# Reshaping a minibinder against a nuclear transport factor 2 family protein

The target was a nuclear transport factor 2 family protein from Alphaproteobacteria, or possibly one domain of it.

Target sequence: MPSPSVLAAFVDLVHAGQFVEAYECFYAPSATVRENLEPPRVGLETLIAHERGVLARFKAVRGRAEAVLAAHDQVAINWVFEFDMGAGIVMTLEEMALQTWSGEKIVAERFYYDPAQMRPRGLEA

Starting binder, 66 residues: RKLTPKQKEQAEVLIDILESAVDDGMKDGFYASLGKEIADALEEVPGLKEKVKKIWKRYEEIKAAQ

This is the structural model for those sequences.
């Protein structure tokens, strides 16, 4: 089970917008990340490459943990992410992450969310 | 076309993101869902429906080849 200070450090990196650093610091080399029912992305290099692709496609990405729950080697986080697309257009994604930790590293993570939230908001009529 | 300069800027931003996601092949559910929602939003913009249909058709061809 990760310590409270390890969890806080992980969440702090995400709050600071340091998403690649969060992967580098807290995910195991063999870690997997799954979104809903899609096949997982496997391995830290793949996870970081995907994250860099996301960051390159948006003007800004911000995330905030609304709740963090931990028991045994599992952590559940209710995330709210905001994706700034530019020109006043935004997308808000509220999702749950379920993480499995081995010591101080995440070895598996699954995100659960309704994809309809990805509808962009702010288009002028 | 009667798009204002702001509406044109907004459409260009969304089209750029959609095309980038399509060029990546939308290999995971994040980009597939994002692309669908952007395409649906753009189809509501006057004059863009045919451009969006063309981009979406390219995506479907790439996905079918995977």
């Amino acid at each position: 089970m990760p310590s409270p200070s390890v969890l806080a450090a992980f969440v702090d990196l995400v709050h600071a917008g340091q998403f690649v650093e969060a992967y580098e610091c807290f995910y195991a080399p063999s870690a997997t990340v799954r979104e809903n029912l899609e096949p997982p992305r496997v391995g830290l290099e793949t996870l970081i490459a995907h994250e860099r692709g996301v960051l390159a496609r948006f003007k800004a990405v911000r995330g905030r943990a609304e709740a963090v729950l931990a028991a045994h080697d599992q952590v559940a986080i209710n995330w709210v992410f905001e994706f700034d697309m530019g020109a006043g257009i935004v997308m808000t994604l509220e999702e749950m992450a379920l993480q499995t930790w081995s010591g101080e590293k995440i070895v598996a993570e699954r995100f659960y969310y309704d994809p309809a939230q990805m509808r962009p908001r702010g288009l002028e009529a | 076309r009667k798009l204002t300069p702001k509406q044109k800027e907004q459409a260009e931003v969304l089209i750029d993101i959609l095309e980038s996601a399509v060029d990546d092949g939308m290999k995971d559910g994040f980009y597939a869902s994002l692309g669908k929602e952007i395409a649906d939003a753009l189809e509501e913009v006057p004059g863009l429906k045919e451009k969006v249909k063309k981009i979406w058709k390219r995506y479907e061809e790439i996905k079918a080849a995977q």

The site spanned target helices, strands and loops. Its nonpolar surface included V54, F58, F83, M85, I89, M91, M118 and P120, alongside charged residues such as E38, R41, R57, R119 and E124. The binder approached it with two helices and their connecting loop.

All structures and outcomes here were computed, and none was confirmed by experiment. Each candidate was built from the current lead, the best design up to that point, and compared with it.

## 1. L14I, S33V and L34N

The candidate carrying L14I, S33V and L34N scored far below the starting design. In the binder's first helix, L14 had rested against target I89, P120 and L123. In the second, S33 had touched target M118, and L34 had nestled against F58, M91 and M118.

The variant could not be placed reliably on the target. A polar asparagine in nonpolar surroundings was a plausible cause, though isoleucine and valine also branch close to the backbone and fit helices differently. The substitutions were not separated, and none was kept.

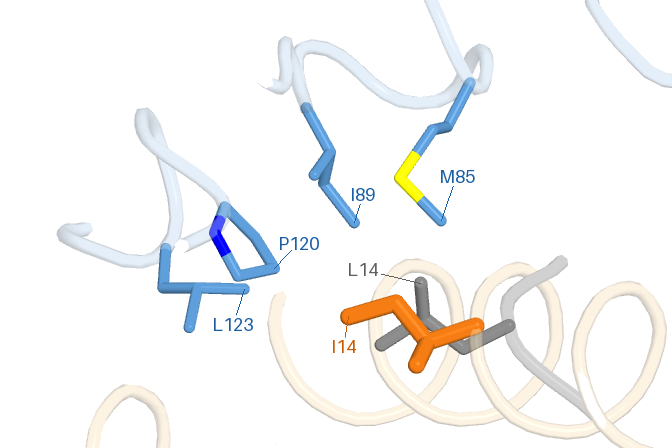
Binder L14I near target M85, I89, P120 and L123, with the old side chain gray, the new one orange and target residues blue. The close-ups each come from a single predicted structure, whose polar contacts are dashed; only those that persist from model to model count as bonds in the text.

## 2. L14F, Y31M and A41P

Together, L14F, Y31M and A41P brought a large predicted loss, leaving no dependable binding arrangement. Phenylalanine added bulk where binder L14 met target I89 and P120. Methionine lacked the hydroxyl available to Y31, a second-helix residue that had hydrogen-bonded to target R57 and the V54 backbone. Proline, which tends to disrupt helices, replaced an alanine lying against target R119 and P120. Any of these could have contributed, and the starting design stayed ahead.

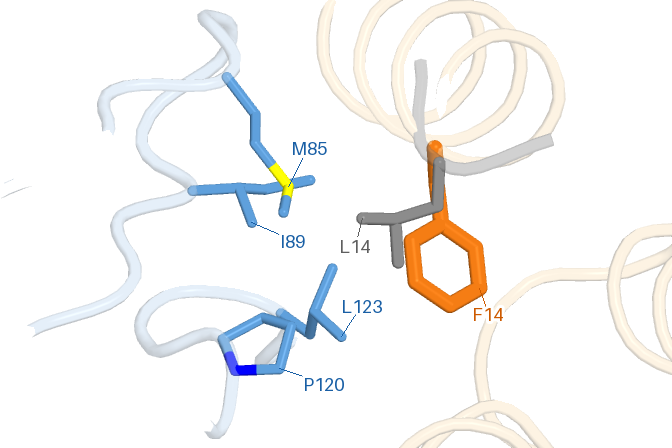
Binder L14F beside target M85, I89, P120 and L123.

## 3. E37K

With E37K alone, predicted affinity fell sharply. Binder E37, in the second helix, had lain against target M118 and R119, whereas the lysine variant found no convincing position. Reversing the charge next to an arginine may have introduced repulsion. The substitution was dropped.

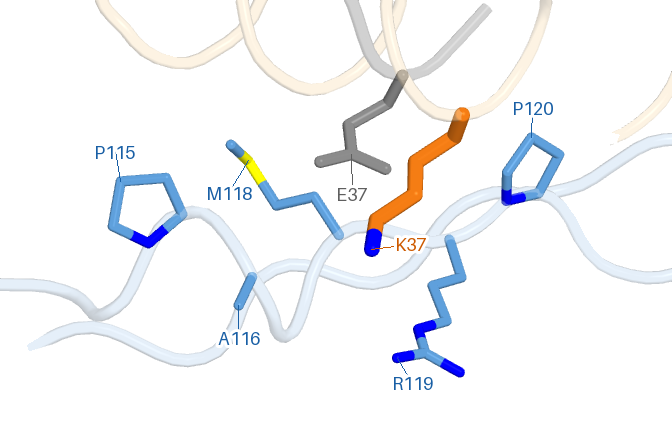
Binder E37K among target P115, A116, M118, R119 and P120.

## 4. L34D

The L34D candidate was expected to be a much weaker binder. Leucine had fitted against target F58, M91 and M118, and with aspartate the modelled complex became uncertain. Burying a charge there would probably cost favorable interactions with water and offer little in return. This isolated change supported the suspicion about L34N: binder position 34 appeared to need a nonpolar side chain. Leucine stayed.

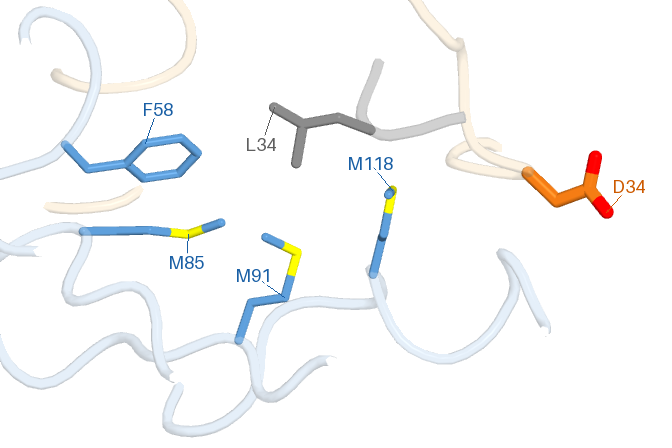
Binder L34D, overlaid on the earlier design's pose, with target F58, M85, M91 and M118.

## 5. K8E

K8E left predicted affinity essentially unchanged. Neither lysine nor glutamate at this first-helix position made lasting contact with the target, which probably explained why this charge reversal mattered so little. The starting design remained the current lead.

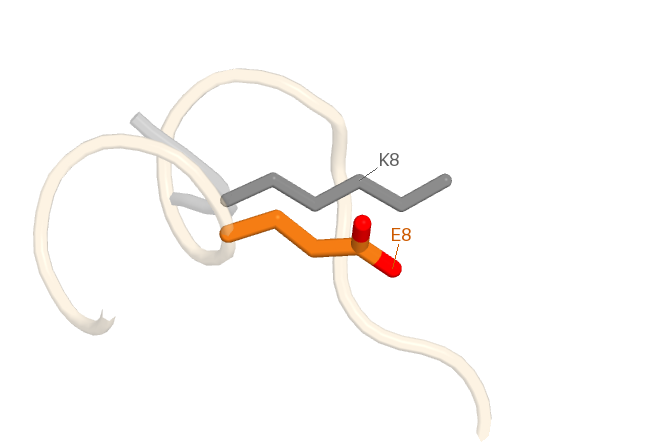
Binder K8E, with no target residue near enough to be drawn.

## 6. I15T, A21L and E37H

Combining I15T, A21L and E37H gave a predicted gain. In the first helix, position 15 had no persistent target contact before or after, while L21 reached firmly against target R57, which alanine had only grazed. In the second helix, H37 retained contact with target M118 and R119, reached A116 and hydrogen-bonded to the M118 backbone. Being mostly uncharged, histidine may have avoided the repulsion suspected for lysine.

Elsewhere, binder K6 settled against target A87, but I38 lost contact with target P120, and both A41 and the E44 salt bridge let go of target R119. No substitution could be credited individually. All three entered the new lead.

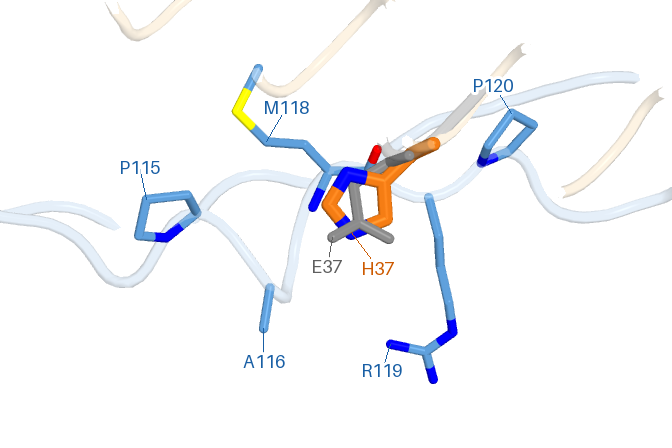
Binder E37H beside target P115, A116, M118, R119 and P120.

## 7. K6F, L14N and G29D

For K6F, L14N and G29D, the result was a steep predicted loss, with no well-defined complex. Binder K6, early in the first helix, had hydrogen-bonded to the target A87 backbone, something a phenylalanine side chain cannot do. Asparagine put a polar group in place of L14's nonpolar contacts. At the start of the second helix, G29 had brushed target E38, so aspartate risked bringing like charges together. The cause remained unresolved, and the current lead was retained.

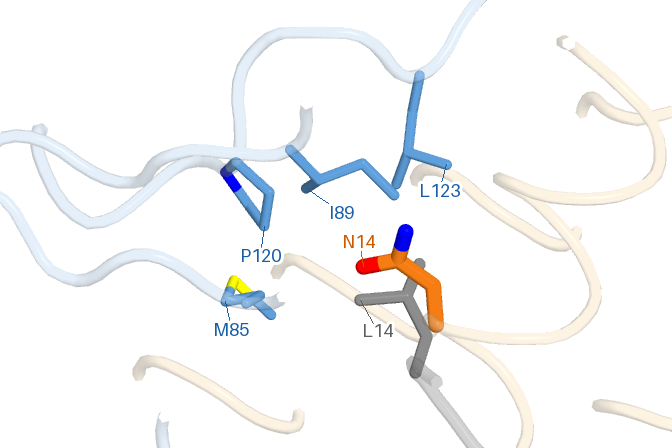
Binder L14N near target M85, I89, P120 and L123.

## 8. D28S

The single substitution D28S scored above the current lead. In the binder's connecting loop, aspartate had formed a salt bridge with target R41 and a hydrogen bond with H50. Serine gave up the salt bridge but kept the hydrogen bond and sat closely against H50. Binder V13 also gained contact with target I89, and Y31 with G53.

A small, neutral side chain may have let the loop settle more snugly, outweighing the lost charge pair. S28 was carried forward.

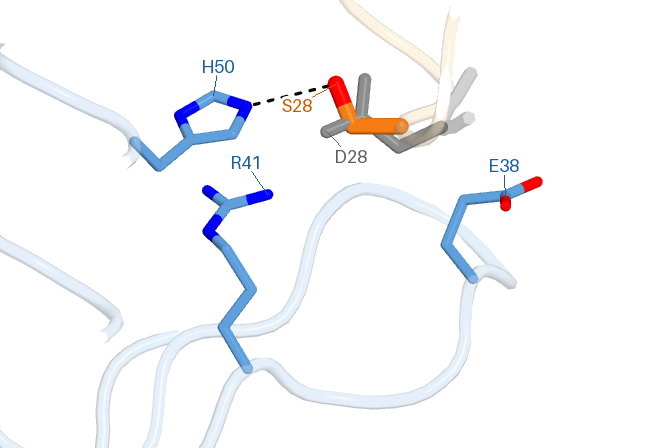
Binder D28S with target E38, R41 and H50.

## 9. Q10D, S28D and G29N

Predicted affinity dropped heavily with Q10D, S28D and G29N, and no trustworthy placement emerged. Binder Q10, in the first helix, had hydrogen-bonded to the backbone of target A87, G122 and E124 while touching I89 and L123. Aspartate is shorter and cannot normally donate such bonds.

S28D undid the previous gain, but earlier designs had docked with D28, so that reversal seemed insufficient as an explanation. G29N also added bulk near target E38 and Y113. None was adopted.

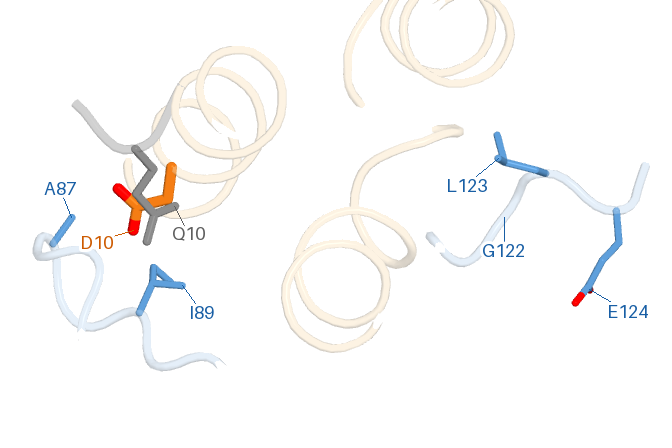
Binder Q10D among target A87, I89, G122, L123 and E124.

## 10. T4R, V13Y and F30W

The candidate with T4R, V13Y and F30W scored about level with the current lead. Near the binder's N-terminus, R4 formed a salt bridge with target E124, which threonine had merely skimmed, and hydrogen-bonded to the A125 backbone. Y13 exchanged valine's contacts with target M85 and I89 for K59, G86 and A87. In the second helix, W30 kept phenylalanine's contacts with target V54, F83 and M118, lost L93, and reached H50, F58 and M91.

These additions brought no net predicted benefit, for reasons the contacts did not reveal. The current lead stood.

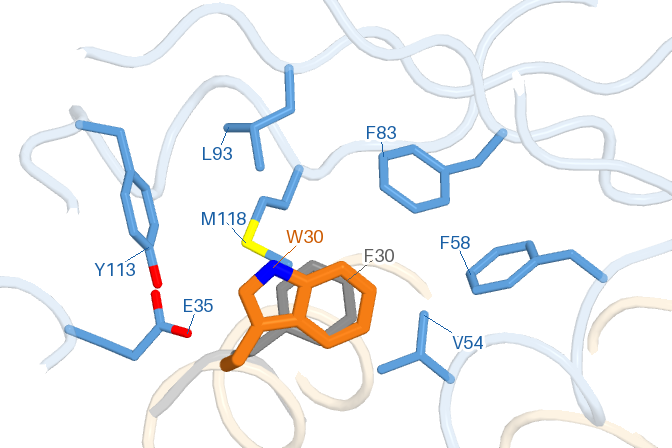
Binder F30W with target E35, V54, F58, F83, L93, Y113 and M118.

## 11. V13W, L14F and Y31Q

V13W, L14F and Y31Q produced a candidate expected to bind far more weakly, whose position on the target was unresolved. Two large rings replaced neighboring binder residues that had fitted against target M85, I89, P120 and L123, possibly crowding that surface. Glutamine meanwhile removed the ring lying along target H50, G53 and V54. Every candidate altering L14 had fared badly, although always with other substitutions present. This set was discarded.

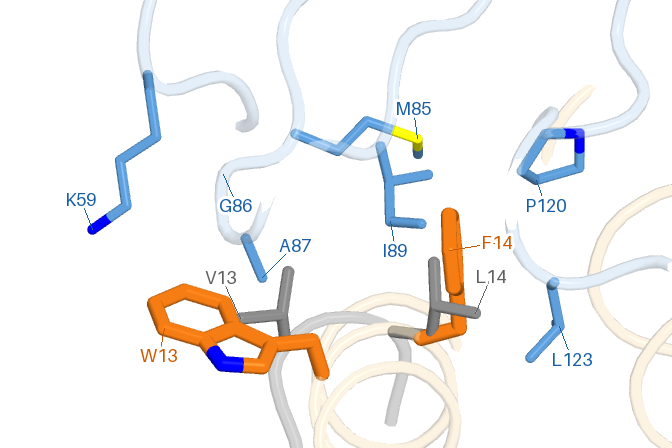
Binder L14F and V13W near target K59, M85, G86, A87, I89, P120 and L123.

## 12. Y31A

Y31A made no appreciable difference to predicted affinity. Binder Y31 had lain along target H50, G53 and V54 and hydrogen-bonded to the H50 and V54 backbones, whereas alanine made no sustained contact. Binder S28 also lost its hydrogen bond to target H50 and V13 its contact with I89, while the G29 backbone gained a hydrogen bond to target E38.

The tyrosine thus appeared dispensable despite its contacts, suggesting that the earlier losses involving Y31M and Y31Q owed more to the accompanying substitutions. The current lead kept Y31.

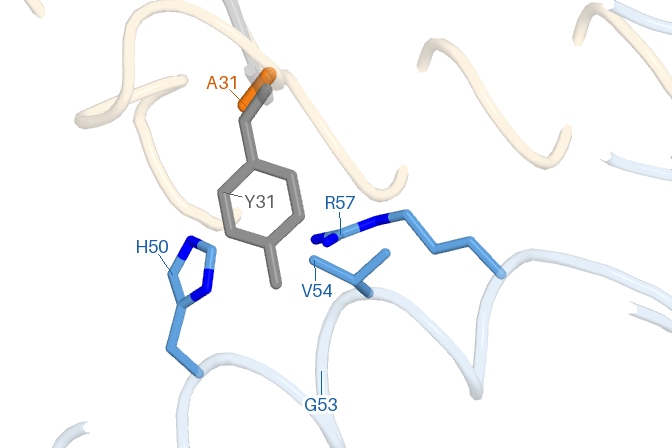
Binder Y31A beside target H50, G53, V54 and R57.

## 13. L21Y, F30L and L34F

A large predicted loss followed L21Y, F30L and L34F. Binder Y21 still leaned on target R57. L30 retained target L93 and M118, reached Y113 and made backbone hydrogen bonds to E35 and Y113, but lost phenylalanine's contacts with V54 and F83. F34 added target M85 and M118 to leucine's F58 and M91. Binder L14 lost target P120, and S28 and Y31 lost their hydrogen bonds to H50.

Shrinking position 30 while enlarging 34 may have shifted the binder's seating, though no single cause was isolated. The candidate was set aside.

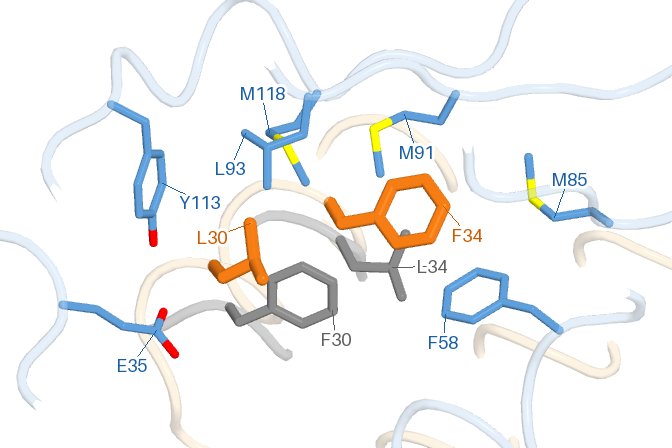
Binder F30L and L34F with target E35, F58, M85, M91, L93, Y113 and M118.

## 14. A32R, A41S and V45M

With A32R, A41S and V45M, predicted affinity rose. In the second helix, R32 formed a salt bridge with target E38, where alanine had made no regular contact. S41 only skimmed target R119, P120 and L123, whereas alanine had rested on P120. Loop position 45 had no stable target contact as either residue. Binder T4 also gained a hydrogen bond to target E124.

The new charge pair was a plausible contributor but was not tested alone. All three substitutions passed into the new lead.

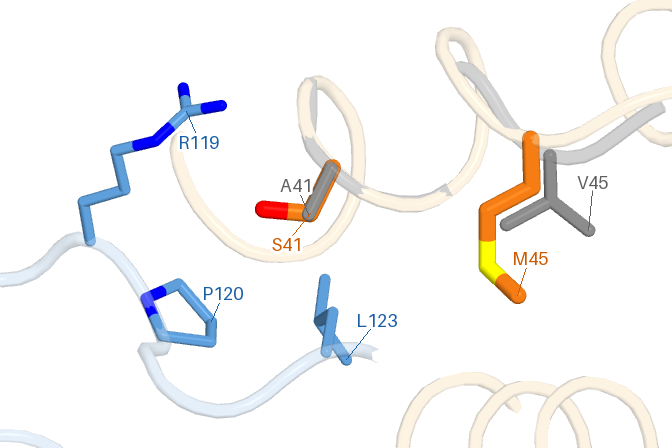
Binder A41S and V45M with target R119, P120 and L123.

## 15. L21V

The L21V candidate scored on a par with the current lead. Valine, like leucine, lay against target R57, suggesting that either could meet the nonpolar stretch of the arginine. Binder F30 gained contact with target M91, while Y31 moved against R57, losing G53 and its hydrogen bond to the H50 backbone. L21 was retained.

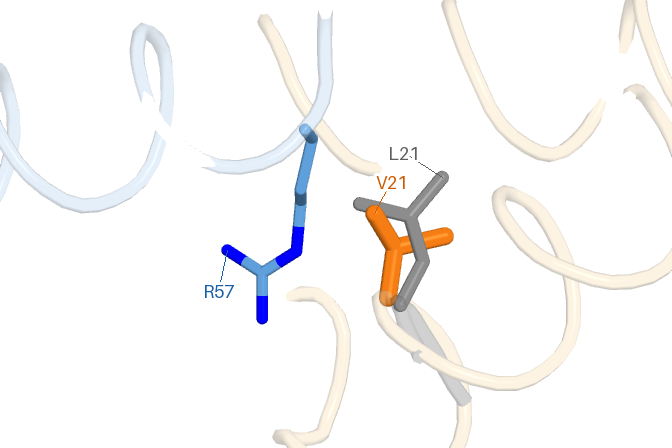
Binder L21V next to target R57.

## 16. K6R, D24F and Y31F

Predicted affinity held roughly steady with K6R, D24F and Y31F. Binder R6 preserved lysine's hydrogen bond to the target A87 backbone. In the first helix, F24 traded aspartate's salt bridge with target R57 for close contact with G53 and R57. F31 remained along target H50, G53 and V54 without tyrosine's hydrogen bonds. Binder I17 reached target R57 and F30 reached M91 and L93, while T4 lost its bond to E124.

Added nonpolar contact may have offset the lost polar interactions. The current lead was unchanged.

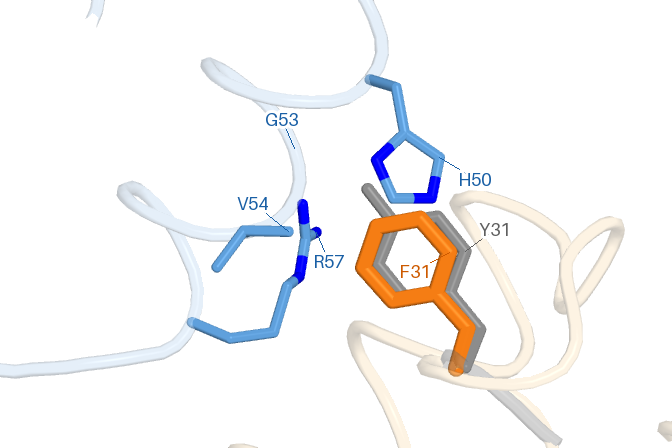
Binder Y31F with target H50, G53, V54 and R57.

## The resulting design

The best design was candidate 14, which carried I15T, A21L, D28S, A32R, E37H, A41S and V45M. It scored far above the start, and its interface was predicted with confidence.

Final sequence: RKLTPKQKEQAEVLTDILESLVDDGMKSGFYRSLGKHIADSLEEMPGLKEKVKKIWKRYEEIKAAQ

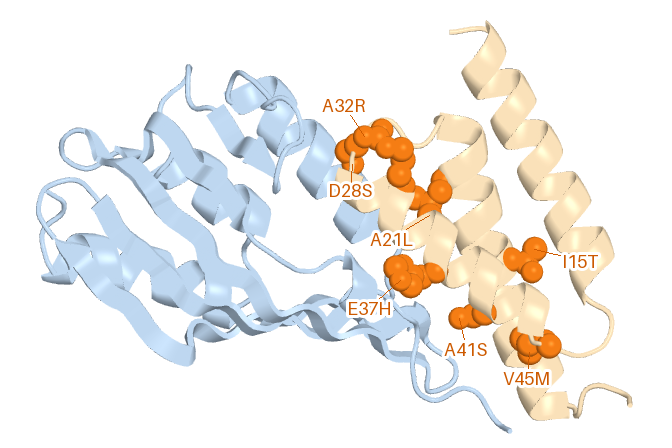
The whole final complex, with the target pale blue, the binder pale orange and side chains differing from the start shown as orange spheres.

## What this target wants from a binder

The predictions favored a closely fitted nonpolar center: binder L34 against target F58 and M91, an aromatic residue at 30 against V54, F83 and M118, and V13, L14 and I17 across the surface formed by M85, I89, P120 and L123. The evidence was most direct for L34, since positions 13, 14 and 30 changed only in combinations and 17 was never varied.

Around that center, they favored small, neutral S28 beside target H50. The best design also used Q10 and K6 to hydrogen-bond to the target backbone, H37 beside M118, R32 opposite E38 and L21 against R57, although none was individually shown to improve the prediction. Binder positions 8, 21 and 31 tolerated glutamate, valine and alanine, respectively.

The predictions argued most clearly against aspartate at binder position 34 and lysine at 37. More tentatively, they discouraged replacing L14 or G29, shortening Q10, putting proline in the second helix, or shrinking F30 while enlarging L34.